# Side-chain replacements in a minibinder for a bacterial DNA methyltransferase

The target was bacterial methylated-DNA--[protein]-cysteine S-methyltransferase.

Target sequence: MINPLLHHHIFETIFGFAAIVFKKDNSSVKRIFLPLNSKAASEKLLQETHSSSPGHTPKILKLSSNIQAYFNGTPISLSMESIDLSKLSDLEQLVLKTVATIKYGTTQTYGQISEQIGRSRAYRFVGTTLAKNPFPLVIPCHRIVRADGSPGGFAGGTTLKERMLSMEKQNLRSGECHETIK

Starting minibinder: MEEFIKFLRKLSPDDKVTYFAAHFGSPANFGGDLDFEAYLKVADEIENEEDAEFLRDLVENYEEYLAQ

Structure prediction before any mutation:
Amino acid sequence: MINPLLHHHIFETIFGFAAIVFKKDNSSVKRIFLPLNSKAASEKLLQETHSSSPGHTPKILKLSSNIQAYFNGTPISLSMESIDLSKLSDLEQLVLKTVATIKYGTTQTYGQISEQIGRSRAYRFVGTTLAKNPFPLVIPCHRIVRADGSPGGFAGGTTLKERMLSMEKQNLRSGECHETIK
Amino acid sequence: MEEFIKFLRKLSPDDKVTYFAAHFGSPANFGGDLDFEAYLKVADEIENEEDAEFLRDLVENYEEYLAQ
């Protein structure tokens, strides 16, 4: 059954086809999907998960354009303005909001996040919350790594996580993250 | 579930992980009967051990949470 309130926007990045699921009336973002190499796989995933129709708004096109720029190596911060965390528990929201403050080109460990949320040694809970993150990229769960420096798991796969971290480190040397474009 | 497994097997290694994680966390699966054993079998088929462990942990942590 098609949900008449939900729309999706599939768009190409240099890492594959990403997608945004949103409500067209207010541009509220419901889900962000990490890139898949196959556009057909992205279409099938959307059909199976959200019963949405193709669409866009100016706000969603701006978000997708910023995600494209991010994957092209632009050190840009993605706005949390359109996302809603209210369906998550208070502790899950605290984890995701804490992770959202991690700057482009930097990382923190699962242990550091658990300490910042006041739950030292909650490594498993932090990991589980990040694995279920509905808004990757906007909430940069890829910037959380293991204490030994190894990347750890990622909903887009370890290969993509390593590429994203490497890309960010390289492009931080080229310039600083900023919003101003003239 | 057998259709999901057949489709996953056709995907590239990187796409398998991304699709699995996105599909498992789908709102359509929450509130219904999730087949945790089937998801865990698919996770065991993932060749990259870090990715396989991630997917197993995703499924097992959610199953444990529901059991409490």

All structures and changes in binding described here were predicted by a computational model, and none was measured.

## F7W

Phe7, in the binder's first helix, rested against the target's Ala41 and Lys44. Replacing it with tryptophan left the ranking about the same, so the starting design remained the template, the best design so far and the parent of the next mutant.

Trp7 met the same two residues. The larger ring apparently fitted but found nothing more to grip.

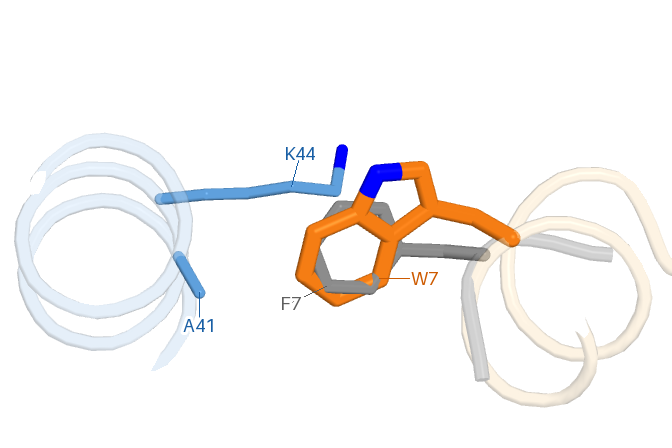
F7W beside Ala41 and Lys44, with the old side chain in gray, the new one in orange and target residues in blue. Here and below, any dashes link polar atoms that lie close in one sampled model; the text goes by what most predictions agree on, which may be fewer bonds.

## Y65F

Tyr65, in the binder's fourth helix, had no consistent contact with the target. The phenylalanine mutant ranked higher and became the template.

Phe65 made no stable contact either, and the binder's Ser26 and Glu50 each lost a hydrogen bond to the target backbone. The contacts did not explain why removing the hydroxyl helped.

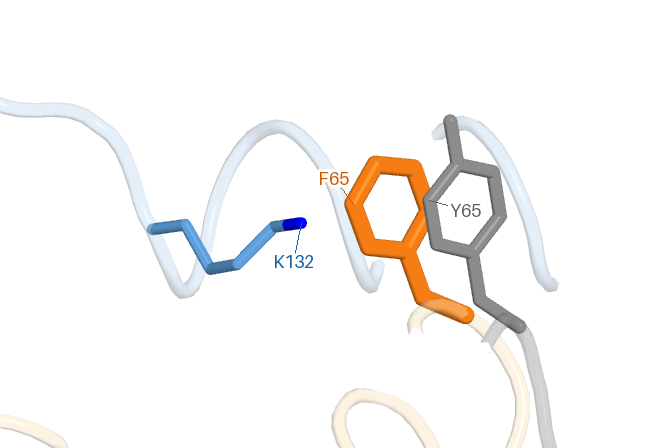
Y65F, shown with the target's Lys132.

## D15L

Asp15, in the binder's second helix, lay against the target's loop residues Leu36 and Asn37, hydrogen-bonding to both the backbone and side chain of Asn37. With leucine in its place, the modelled interface deteriorated sharply.

The mutant could not be placed reliably on the target. Leucine is close to aspartate in size, but its side chain cannot hydrogen-bond, so the replacement probably removed an anchor.

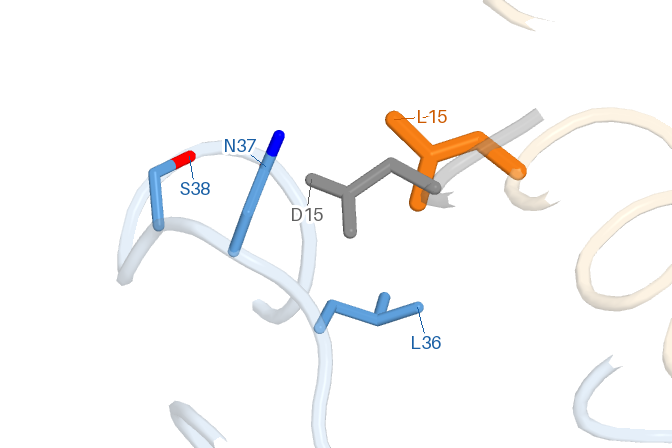
D15L with the target's Leu36, Asn37 and Ser38.

## D51R

Arginine replaced Asp51, a fourth-helix residue that touched the target's Gly157 and hydrogen-bonded to the backbone and side chain of Thr158. This mutant ranked far below the template.

No dependable binding arrangement emerged. Thr158 sits where a target loop gives way to a helix, a setting in which a short carboxylate can accept hydrogen bonds from exposed backbone amides. Long, positive arginine presumably could not fill that role.

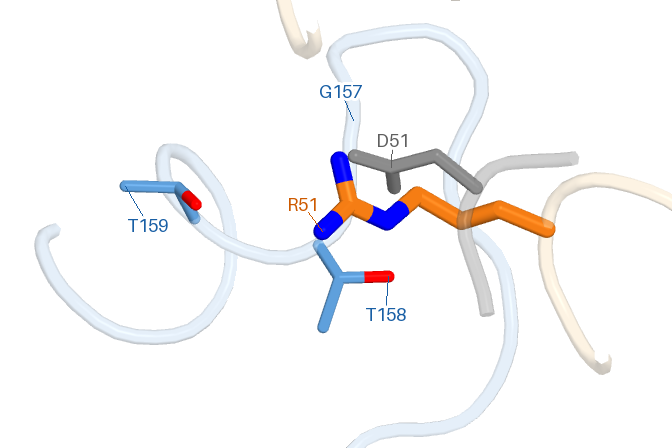
D51R with the target's Gly157, Thr158 and Thr159.

## D15S

The binder's Asp15, still paired with the target's Leu36 and Asn37, was next changed to serine. The mutant underperformed in silico by a wide margin.

Ser15 kept the same kinds of contact, including the hydrogen bonds to Asn37, but the binder shifted on the target, and its Leu58 left the target's Ala131. Together with D15L, this suggested that polarity alone was insufficient, and that aspartate's reach or charge mattered.

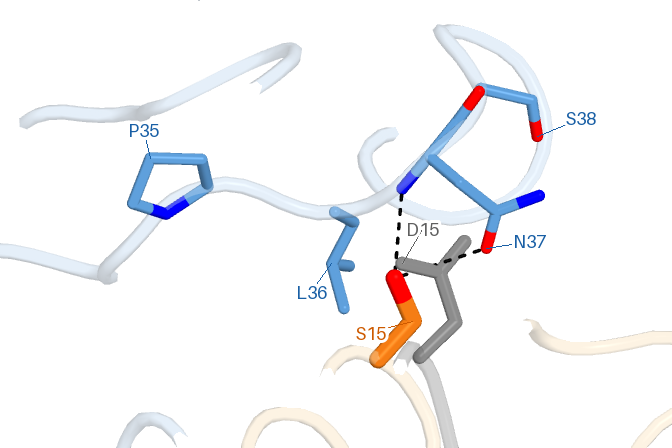
D15S beside the target loop from Pro35 to Ser38.

## Y62E

Tyr62, in the fourth helix, only grazed the target's Lys132. A glutamate there ranked about level with the template and was not kept.

Glu62 formed a salt bridge with Lys132. Exposed charge pairs often earn little because both partners give up contact with water, which may have been the case here.

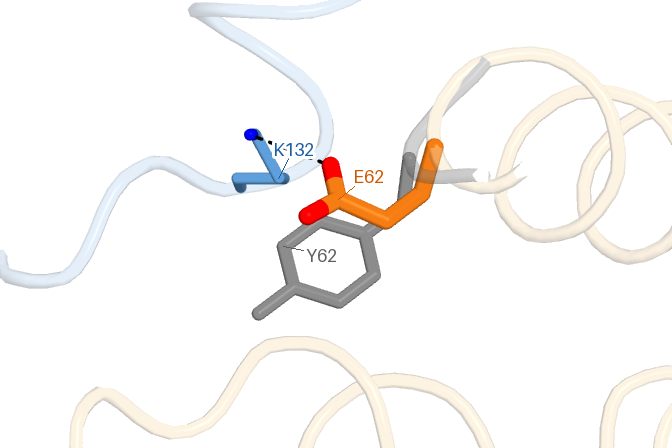
Y62E next to the target's Lys132.

## P27Q

Pro27, in the second helix, had no lasting contact with the target. When it became glutamine, the modelled interface improved greatly, and the template now carried both Y65F and P27Q.

Gln27 itself merely brushed the target's Glu48. Elsewhere, binder Thr18 gained contact with target Gly156, binder His23 met target Thr49, and binder Ser26 hydrogen-bonded to target Arg31. The binder's Glu50, meanwhile, let go of the target's Arg146 and Gly152. Proline restricts the backbone and lacks the amide hydrogen used in helical bonding, so removing it may have let neighbouring residues settle better against the target.

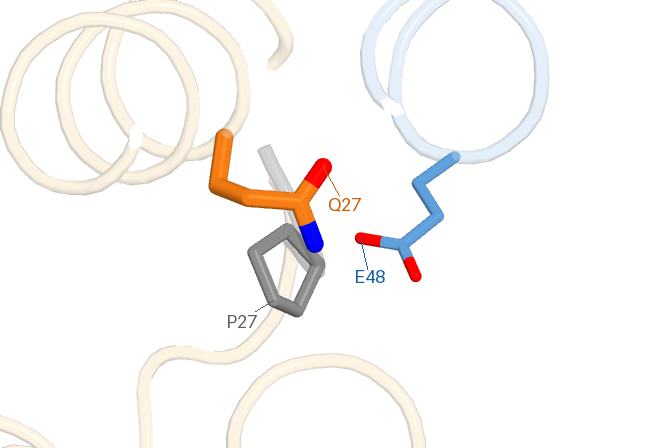
P27Q near the target's Glu48, with the old binder overlaid on the new pose.

## E64P

Glu64, late in the fourth helix, formed a salt bridge with the target's Arg124. The proline mutant ranked lower than the new template.

Pro64 had no regular partner on the target, and several second-helix contacts also disappeared. Losing the charge pair, distorting the helix, or both could have been responsible.

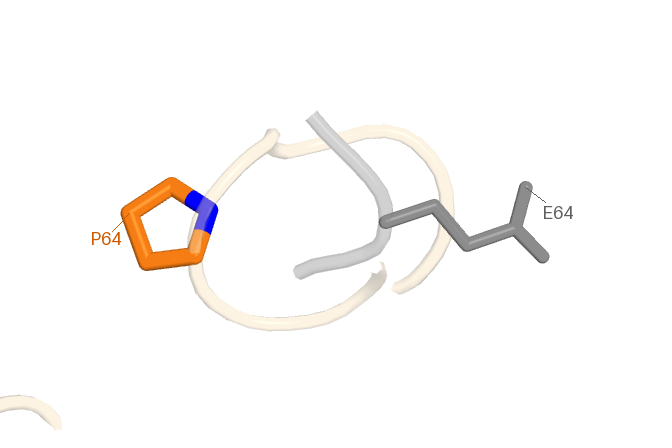
E64P, with the old binder overlaid on the new pose and no target residue near enough to draw.

## V17Y

Tyrosine took the place of Val17, a second-helix residue that sat against the target's Gly157. The ranking fell steeply.

Tyr17 spread across the target loop from Phe154 to Gly157 and hydrogen-bonded to the backbone of Phe154. However, binder Thr18 lost target Leu34, and the binder's Ala28 and Asn29 lost contacts with target Lys132. The bulky ring probably bought its local contacts by disturbing the seating of the rest of the helix.

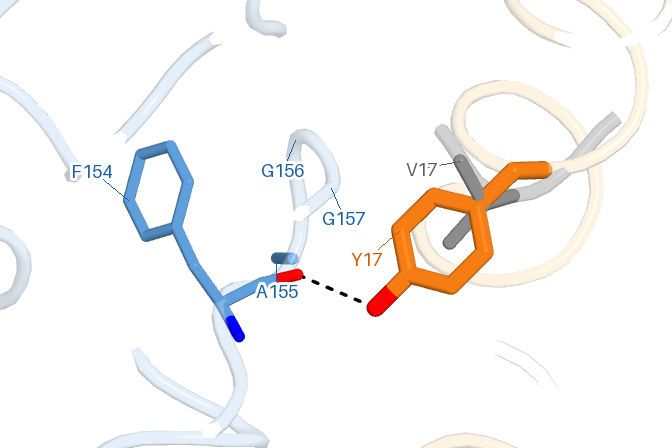
V17Y with the target's Phe154, Ala155, Gly156 and Gly157.

## Y19A

Tyr19, also in the second helix, nestled among the target's Leu36, Ala41 and Leu45 and hydrogen-bonded to Glu48. Cutting it back to alanine made little difference to the ranking, and the template kept its tyrosine.

Ala19 scarcely reached Leu36 and Leu45, but the binder's Phe4 picked up contacts with Leu45 and Glu48. That second aromatic ring may have compensated for the missing one.

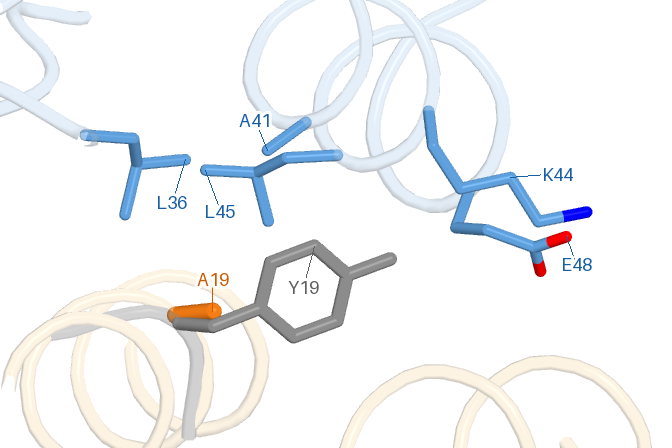
Y19A among the target's Leu36, Ala41, Lys44, Leu45 and Glu48.

## A21G

The binder's Ala21 leaned on the target's Ala155. Its glycine mutant performed much like the template in silico and was not carried forward.

Gly21 made only glancing contact with Ala155 and Arg31, while binder His23 gained target Leu45 and binder Glu50 gained target Thr158. The methyl group seemed to contribute little that small adjustments could not recover.

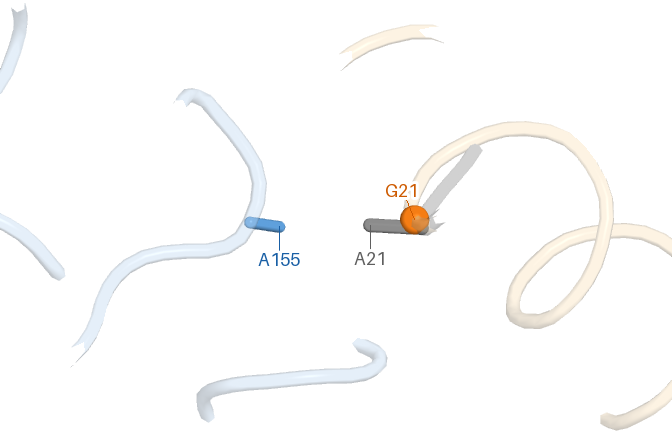
A21G beside the target's Ala155.

## E50A

In this template, fourth-helix Glu50 lay close to another negative charge, the target's Glu162. Switching it to alanine left the modelled interface neither better nor worse, and the template stood.

Ala50 lightly touched the target's Thr158, with no changes elsewhere. Any repulsion between the two glutamates was probably weak.

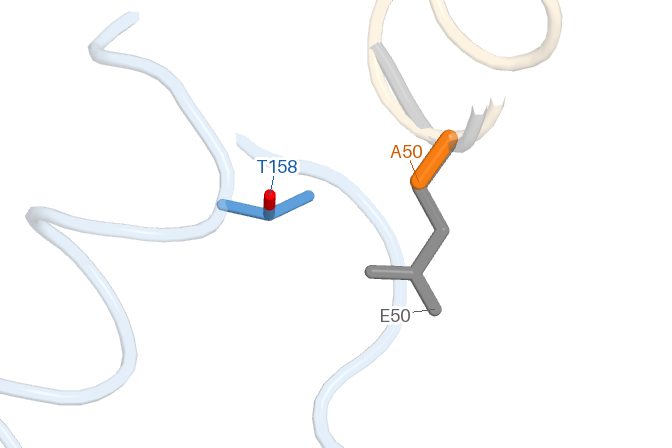
E50A near the target's Thr158.

## F54E

Phe54, in the fourth helix, covered the target's Ala131, Gly153, Phe154 and Ala155. With glutamate there, the mutant roughly tied the template and did not displace it.

Glu54 kept Gly153 and formed a salt bridge with the target's Arg146, while the binder's Val17 and Thr18 lost their hold on target Gly157 and Gly156. The new charge pair, perhaps helped by added contacts such as binder Phe30 against target Pro134, may have offset the lost packing.

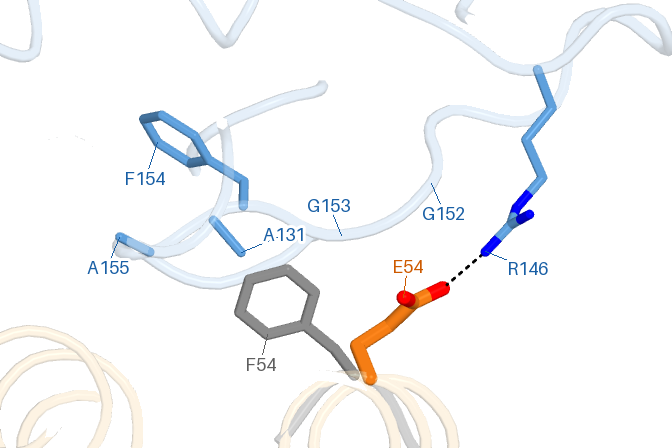
F54E with the target's Ala131, Arg146 and the stretch from Gly152 to Ala155.

## H23K

Lysine replaced second-helix His23, which had rested on the target's Glu48 and Thr49. The ranking hardly moved, so histidine stayed.

Lys23 exchanged that packing for a salt bridge with Glu48, in what looked like an even trade.

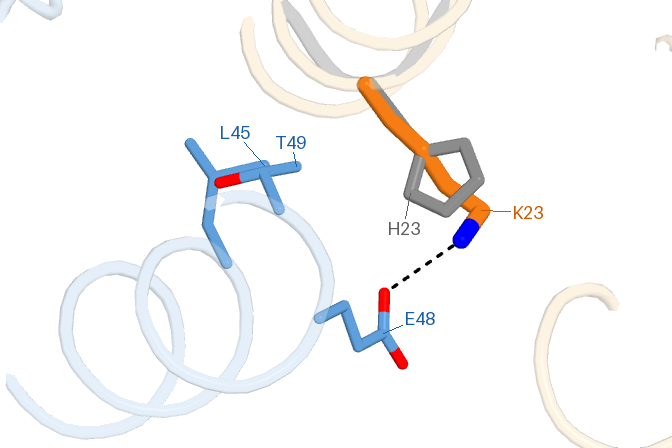
H23K beside the target's Leu45, Glu48 and Thr49.

## N29Y

Asn29, in the second helix, hydrogen-bonded to both the backbone and side chain of the target's Lys132. The tyrosine mutant underperformed the template in silico.

Tyr29 retained the backbone bond and lay against the target's Leu88, Lys132 and Pro134. The bond to the lysine side chain vanished, though, and the binder's Ala28 and Leu58 both lost touch with that residue. The ring may have disrupted a fit around Lys132 that the smaller amide allowed.

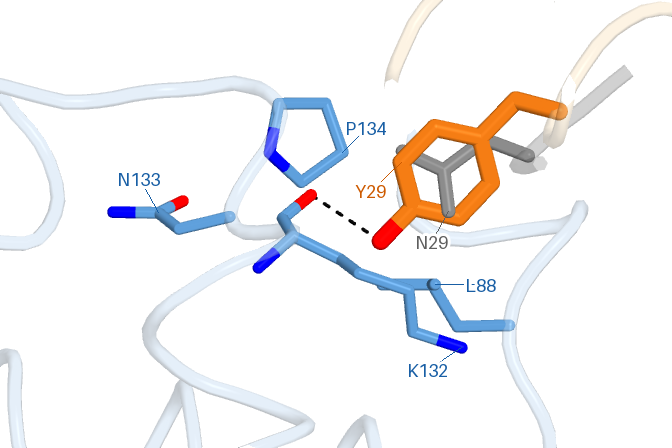
N29Y with the target's Leu88, Lys132, Asn133 and Pro134.

## G25W

Gly25, in the second helix, was only marginally in contact with the target's Arg31 and Lys132. Introducing tryptophan made the modelled interface deteriorate.

Trp25 pressed against the target's Ala131 and Lys132 and hydrogen-bonded to the Ala131 backbone. Along the same helix, binder Thr18 lost its packing against target Gly156, binder Tyr19 left target Leu36, and the backbone of binder Ala22 lost its bond to target Arg31. The large side chain likely acted as a wedge.

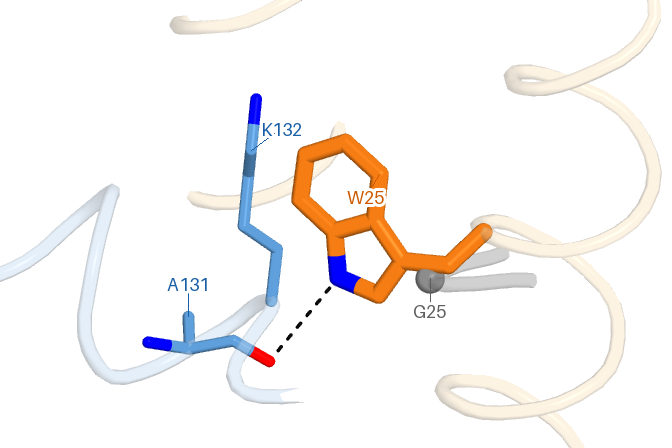
G25W beside the target's Ala131 and Lys132.

## The final design: Y65F and P27Q

The best design overall carried Y65F and P27Q. It ranked far higher than the starting minibinder, and its interface was predicted with confidence.

Final sequence: MEEFIKFLRKLSPDDKVTYFAAHFGSQANFGGDLDFEAYLKVADEIENEEDAEFLRDLVENYEEFLAQ

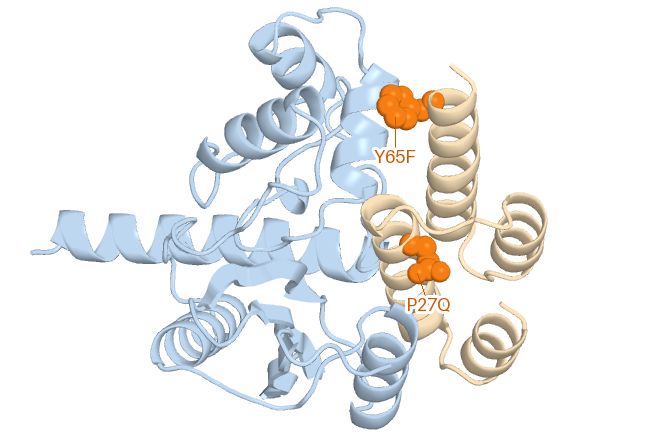
The final complex, with the target in pale blue, the binder in pale orange and the Y65F and P27Q side chains as orange spheres.

## What this target wanted from a binder

The predictions favored a binder that presented its second and fourth helices with two short, acidic anchors: Asp15 at the target's Asn37, and Asp51 at its Thr158. Every replacement tried at those positions was very costly. Binder Asn29 at target Lys132 and binder Glu64 at target Arg124 were also preferred, although each was compared with just one disruptive alternative.

Both predicted gains came from binder positions that initially had little to do with the target. Glutamine was strongly favored over proline at 27, and phenylalanine was favored over tyrosine at 65, where it lay against the target's Phe125 in the final model. Binder positions 7, 19, 21, 23, 50, 54 and 62 each tolerated the one replacement tried, and new salt bridges at 23, 54 and 62 brought no net gain.

The predictions argued against proline at binder positions 27 and 64, and against large aromatics in place of Val17, Gly25 or Asn29. Those rings all added local contacts while costing others along the helix. On this face of the binder, the predictions favored compact side chains, probably because they let the whole helix stay seated.